The target is ribonuclease H from Trifolium.

Target sequence: MLSQQLVAWSCPPNGYVCLNVDGSLLGSPQSTGFGGLIRNSFGSFLGGFYGVASQASILYGEIMAMLHGLELCWDKGFKHVICLSDSLQTVTLVKNGVSPHHKFANEVISIRQLLDRDWNVVINHTLREGNACADMLAKIWELTLSLPL

Starting minibinder sequence: SNYDGEPIEVIETKFKREQIPEIIKQFVLDVAENARKQKGNDFPLIFEPERVGDEYILVARDKESGKLAGILRIRRDGDDYIARHEFYDVSDNQ

The predicted pose of the binder on its target:
């Protein structure tokens, strides 16, 4: 079951990881990329992902970013996840479900099946200064280089 | 290097510390485009940091297969930095 109580703060509570997803147009002018990053409660970068979307649709990219980001969290064994998306439409589609005739019904269904697994996922809409997926990874990697190692 | 195989392309650049975000961004875009040409769309790469000695390393692997797609190695060179961009074959022919 989804919970909204952990919304909007910079670091997740102890025991949670934060998944930020973004499906904006990236790279070339007509390409859509999707990607995201995972951070722990201390702000440390745990991993990221990036791919080129098959469709030039920001909504499609946001949905694909959420799908693959949640899969990555599951595959890494994280049991407590806060997923932050700046796409209210994506969050709404995932929370409410969609008609089987919706253009992206299959992808939304895949996300909902992931959410039904044995873990705790909170999906929240957040307002964020827009950055391309690659810019987000570069910024987090730069912060990783700045931390004591 | 602890990584098996040989890259299909290697690019080195020299840059200043303030250019690191742009170097990383370009690596992510380039390795993803290389993977797209080989495997198609909708297959993301996973990016993970490593530190080996004095090198800062970002490793890209195909999410589906786990195959190595690329390595970005950054090391200091005096007041400058050197980035080595290595690209690998992620096709299913191996």
């Amino acid at each position: 079951m989804l919970s909204q109580q952990l919304v909007a703060w910079s670091c997740p509570p102890n025991g949670y990881v934060c998944l930020n997803v973004d499906g904006s147009l990236l790279g070339s002018p007509q390409s859509t990329g999707f990607g995201g990053l995972i951070r722990n409660s201390f702000g440390s970068f745990l991993g990221g992902f990036y791919g080129v979307a098959s469709q030039a649709s920001i909504l499609y990219g946001e949905i694909m970013a959420m799908l693959h980001g949640l899969e990555l969290c599951w595959d890494k064994g994280f049991k407590h996840v806060i997923c932050l998306s700046d796409s209210l439409q994506t969050v709404t589609l995932v929370k409410n479900g969609v008609s089987p005739h919706h253009k992206f019904a299959n992808e939304v269904i895949s996300i909902r099946q992931l959410l039904d697994r044995d873990w705790n996922v909170v999906i929240n809409h957040t307002l964020r200064e827009g950055n391309a997926c690659a810019d987000m990874l570069a910024k987090i990697w730069e912060l990783t280089l700045s931390l004591p190692l | 290097s602890n990584y098996d195989g040989e890259p299909i392309e290697v690019i080195e650049t020299k840059f200043k510390r303030e250019q690191i975000p742009e170097i990383i961004k370009q690596f992510v875009l380039d390795v993803a485009e290389n993977a797209r040409k080989q495997k198609g769309n909708d297959f993301p790469l996973i990016f993970e940091p490593e530190r080996v000695g004095d090198e800062y390393i970002l490793v890209a692997r195909d999410k589906e297969s786990g195959k190595l797609a690329g390595i970005l190695r950054i090391r200091r060179d005096g007041d400058d930095y050197i980035a080595r961009h290595e690209f690998y074959d992620v096709s299913d022919n191996q």

Every structure and every binding outcome described here is a computational prediction, not a measurement.

Q: What does Ile20Ala, in the binder's first helix, do to the starting design?

A: Predicted binding is greatly reduced. Ile20 rests against target Leu145, whereas the alanine variant cannot be placed on the target with confidence. Shortening the side chain probably removes a useful hydrophobic contact.

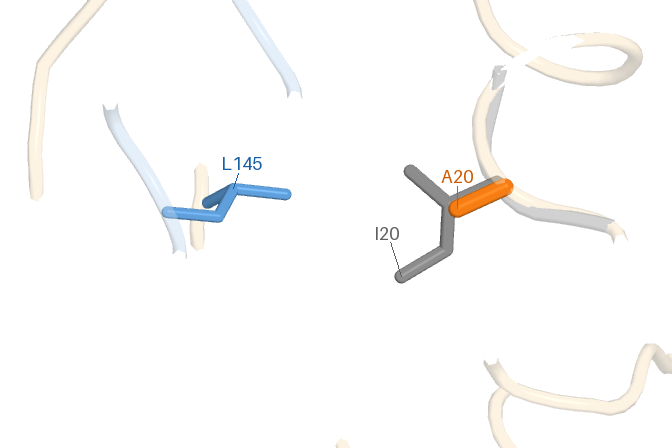
Ile20Ala laid onto the earlier pose near target Leu145, with the old side chain gray, the new one orange and target residues blue. These views use one predicted model apiece and draw its polar contacts as dashes; the discussion ignores those that don't recur across predictions.

Q: How does Asp42Glu, in the binder's second strand, fare?

A: It underperforms the starting design in silico. Asp42 pairs its backbone with target Val52, hydrogen-bonds to Ser54 and Tyr60, and touches Met64. Glutamate keeps the Ser54 bonds and touches Ala53 but loses the rest. The charge is the same, so the extra length seems to be the problem.

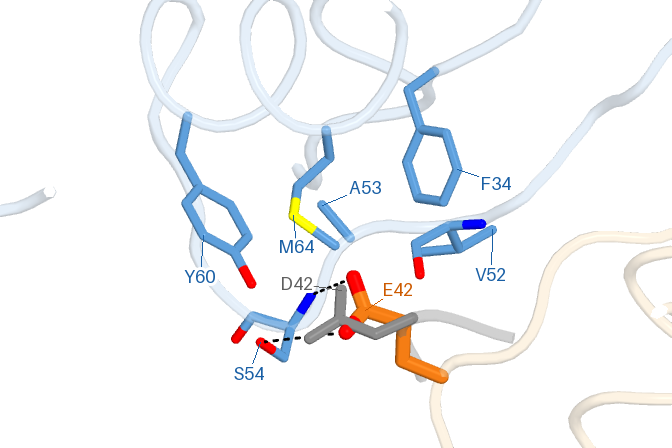
Asp42Glu with target Val52, Ser54, Tyr60 and Met64.

Q: What follows from Ile24Leu/Leu45Trp/Glu50Gln?

A: A large predicted loss, with the binder docking differently. In the first helix, residue 24 leaves target Ala138 and Trp141 for Leu143 and Thr144. In the second strand, residue 45 gives up its backbone bond to target Tyr50 and touches Cys133. Binder residue 50 has no stable contact in either form. No single mutation can be blamed.

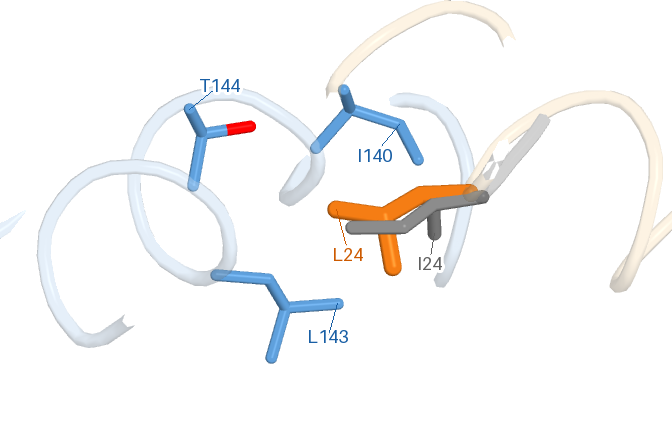
Ile24Leu near target Ile140, Leu143 and Thr144, with the old binder laid onto the new pose.

Q: What happens with Glu48Lys, in the second strand?

A: Predicted binding falls sharply. Glu48 forms a salt bridge with target Lys76, while lysine finds no lasting partner and the binder adopts another pose. The reversal probably turns attraction into repulsion.

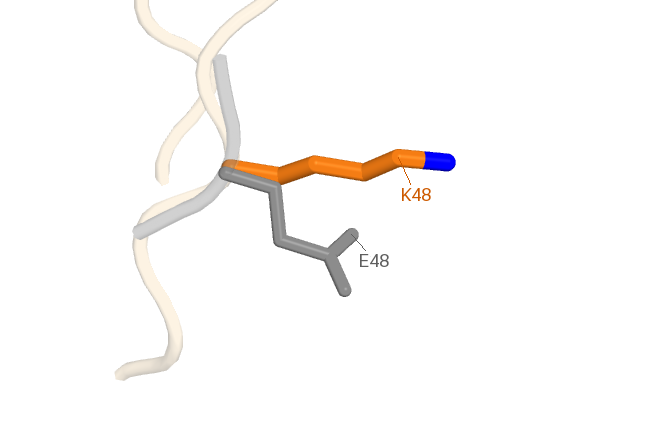
Glu48Lys, with the old binder laid onto the new pose and no target residue close enough to draw.

Q: And Leu29Glu, in the first helix?

A: This gives a predicted loss. Leu29 lies against target Tyr50 and Ala134, but glutamate only grazes Tyr50. A charged group is likely a poor match for this nonpolar patch.

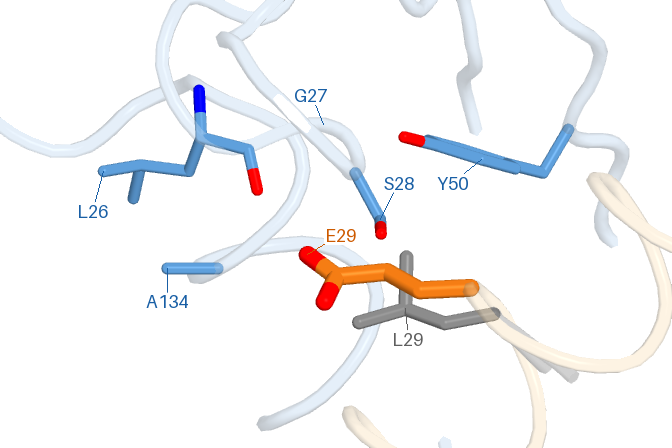
Leu29Glu with target Tyr50 and Ala134.

Q: How does Leu29Val/Pro44Tyr/Ile46Met compare with the starting design?

A: Predicted binding is reduced. The shorter Val29 loses target Tyr50 and Ala134. In the second strand, Tyr44 trades target Phe34 for Phe49 and stays on His68, adding a hydrogen bond to its backbone. Met46 only brushes target Leu72, which isoleucine packs against. Binder Phe43 gains a backbone bond to target Val52, but Val28 and Arg36 lose their contacts. The lost packing may outweigh the gains.

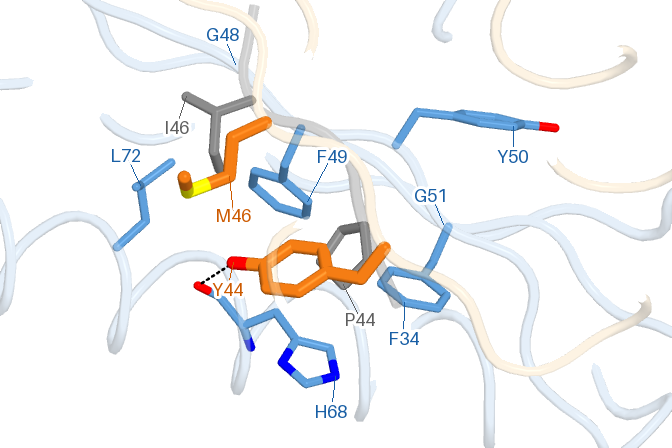
Pro44Tyr and Ile46Met with target Phe34, Phe49, His68 and Leu72.

Q: What is the result of Leu29Ile/Asp42Glu/Tyr56Phe?

A: It underperforms badly in silico, and the pose shifts. Ile29 and Glu42 hold no steady contacts, so the packing on target Tyr50 and Ala134 and the bonds around Ser54 at these positions disappear. Residue 56, in the third strand, moves from target Leu145 and Leu149 to Leu147. Asp42Glu is unfavorable alone and plausibly contributes here.

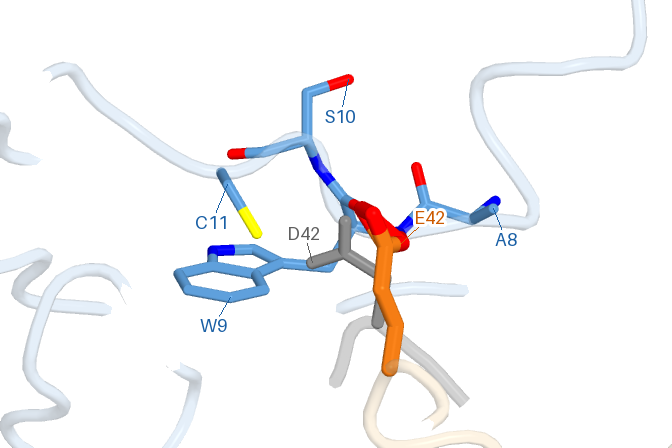
Asp42Glu near target Ala8, Trp9, Ser10 and Cys11, with the old binder laid onto the new pose.

Q: What does Phe47Leu do in the second strand?

A: It reduces predicted binding. Phe47 pairs its backbone with target Gly48 and packs against Gly48, Phe49 and Tyr50. Leucine keeps all of this except Tyr50, which suggests that the ring's reach matters.

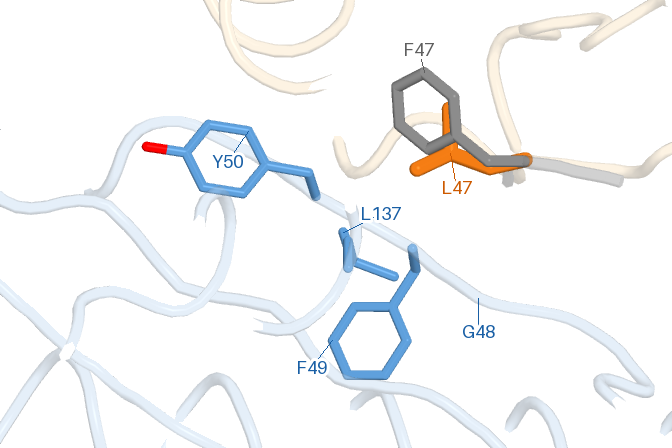
Phe47Leu with target Gly48, Phe49, Tyr50 and Leu137.

Q: How does the neighboring mutation Ile46Gln fare?

A: The predicted loss is large. Ile46 sits against target Leu72, and with glutamine no reliable pose emerges. A polar amide probably cannot stand in for this hydrophobic contact.

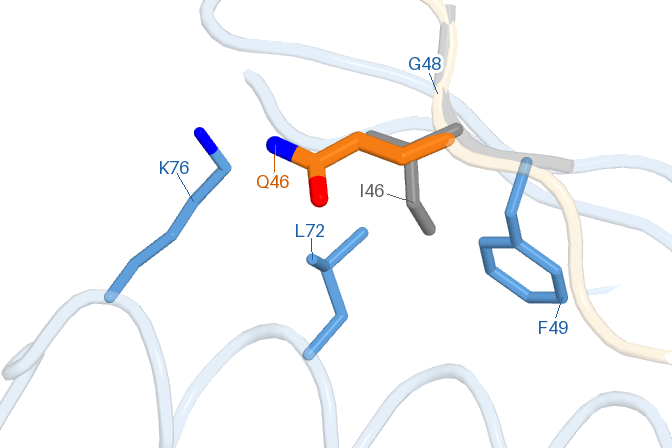
Ile46Gln laid onto the earlier pose, with target Gly48, Phe49, Leu72 and Lys76.

Q: What about Phe47Trp?

A: It underperforms in silico. Tryptophan keeps the backbone bond to target Gly48 and the contact with Phe49, but no longer packs on Gly48 or Tyr50. With both leucine and tryptophan missing Tyr50, the site appears to depend on shape as well as hydrophobicity.

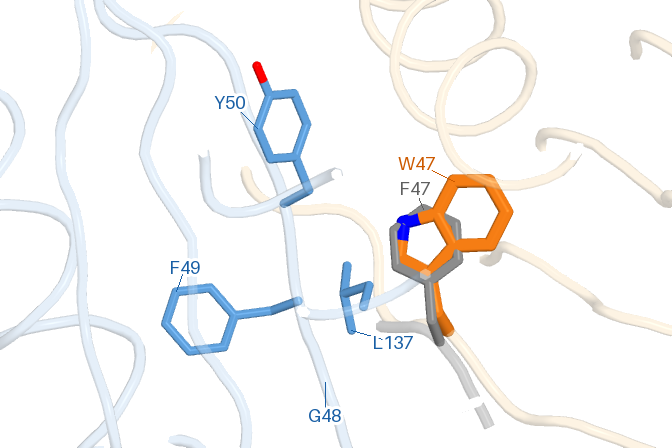
Phe47Trp with target Gly48, Phe49, Tyr50 and Leu137.

Q: What comes of Asn41Asp/Pro49Leu/Tyr56Ile?

A: Predicted binding is improved, and this variant becomes the working design. Asp41, in the loop before the second strand, adds target Val52 to its contacts with Ala53 and Ser54. Leu49, within that strand, stays on target Phe45 and exchanges Trp141 for Ile140 and Thr144. Ile56 touches target Leu147 instead of Leu145 and Leu149, and binder Leu58 now reaches Ile140. Better hydrophobic packing around Ile140 is a possible cause, but no variant separates the three mutations.

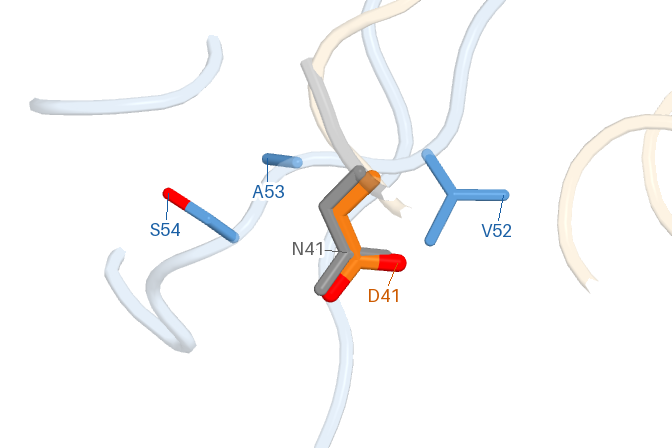
Asn41Asp with target Val52, Ala53 and Ser54.

Q: How does the working design respond to Lys25Ala/Asp42Leu/Leu45Val?

A: With a large predicted loss and a different pose. In the first helix, Ala25 gives up the salt bridge to target Asp135 and touches Phe45. Leu42 loses the bonds to target Val52, Ser54 and Tyr60, landing by Gln5, and Val45 loses the backbone bond to Tyr50. Leucine's side chain cannot hydrogen-bond as aspartate's does, which may be part of the reason.

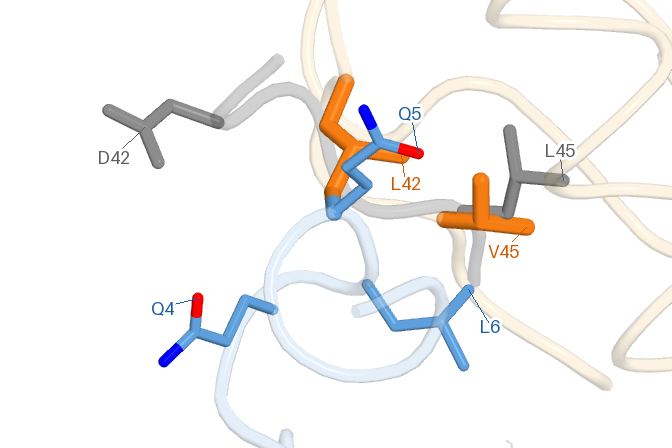
Asp42Leu and Leu45Val near target Gln4, Gln5 and Leu6, with the old binder laid onto the new pose.

Q: What does Leu29Pro/Ala32Phe/Phe47Ile do?

A: It falls far behind the working design in silico. Pro29 loses target Tyr50 and Ala134, and Phe32, in the same helix, contacts Val52 instead of Tyr50. The strand pairing slips: binder residue 47 bonds to target Tyr50 rather than Gly48, and Leu45 takes over Val52 from Asp42. Proline may distort the helix and the bulky Phe32 may crowd the interface, though neither is tested alone.

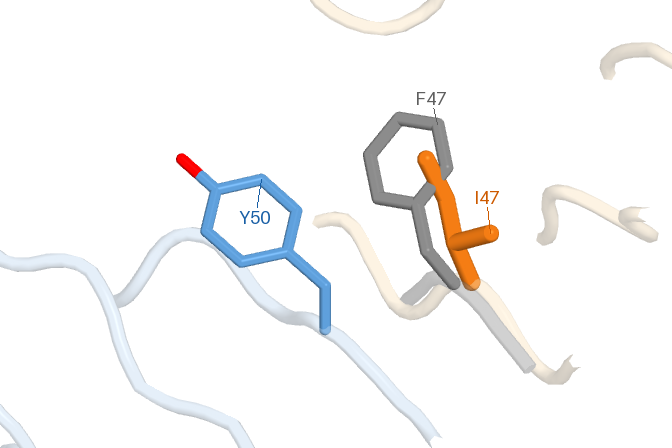
Phe47Ile with target Tyr50, the old binder laid onto the new pose.

Q: What is the effect of Lys25Glu/Arg51Val/Arg76Tyr?

A: Predicted binding is essentially unchanged, and the working design stays as it is. Glu25 still packs on target Ala134 and Asp135, but a like charge replaces the salt bridge. Val51, in the second strand, loses a faint contact with target Leu147 and Pro148. Binder residue 76, in the fourth strand, moves from target Leu149 to Pro148. Either the salt bridge matters little or the other mutations offset its loss.

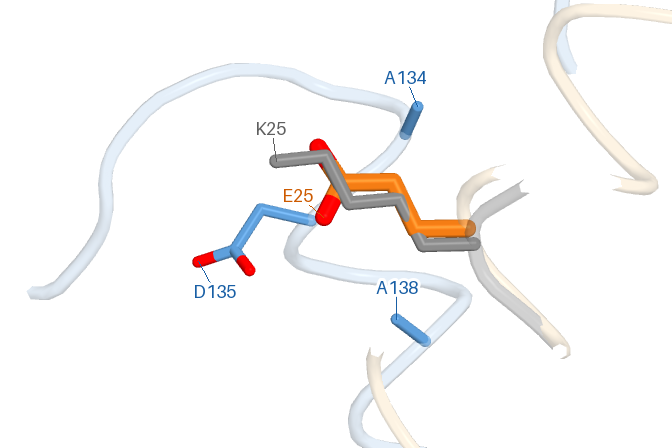
Lys25Glu with target Ala134, Asp135 and Ala138.

Q: How does Pro44Val, in the second strand, fare?

A: It brings a predicted gain and is carried forward. Valine keeps proline's contacts with target Phe34 and His68 and adds Phe49. Binder Phe43 gains a backbone bond to target Val52, and Arg36 a hydrogen bond to Ser31, though a few contacts lapse, including Leu29 with Tyr50 and Asp42 with Tyr60. Valine suits a strand better than proline and may ease the pairing. Tyr44 also comes with the Phe43 bond, but it loses Phe34, and its companion mutations obscure its own effect.

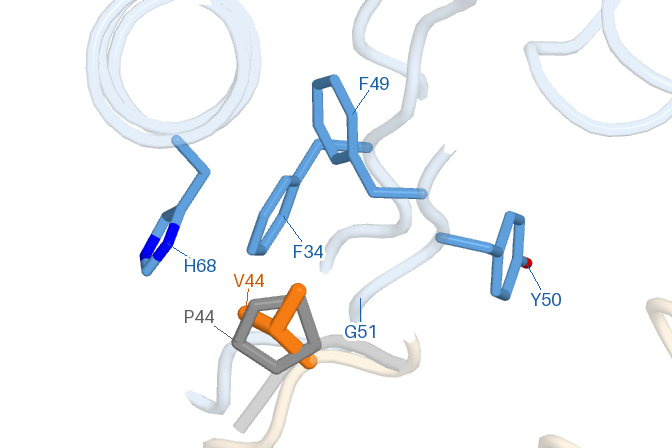
Pro44Val with target Phe34, Phe49 and His68.

The best design overall carries Asn41Asp/Pro44Val/Pro49Leu/Tyr56Ile. It far outperforms the starting design in silico, with a confidently predicted interface.

Final sequence: SNYDGEPIEVIETKFKREQIPEIIKQFVLDVAENARKQKGDDFVLIFELERVGDEIILVARDKESGKLAGILRIRRDGDDYIARHEFYDVSDNQ

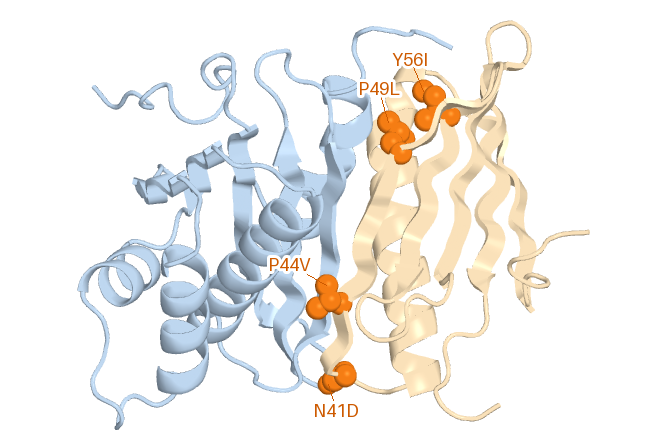
The final complex, with the target pale blue, the binder pale orange and side chains that differ from the start as orange spheres.

The predictions favor a binder whose second strand pairs with the target backbone at Gly48, Tyr50 and Val52. Along that strand they favor a short, hydrogen-bonding Asp42 at target Ser54, a compact Val44 against Phe34, Phe49 and His68, a hydrophobic Ile46 on Leu72, the Phe47 ring across Phe49 and Tyr50, and an acidic Glu48 opposite Lys76. In the first helix they favor nonpolar Ile20 and Leu29, which end up against target Trp141 and Ala134, while the charge at binder position 25 seems less critical. Asp41, Leu49 and Ile56 are supported only as a set.

The changes to avoid, by these predictions, are shrinking binder residue 20, putting charged or polar groups at 29 or 46, lengthening Asp42, making Phe47 smaller or larger, and placing a positive charge at 48.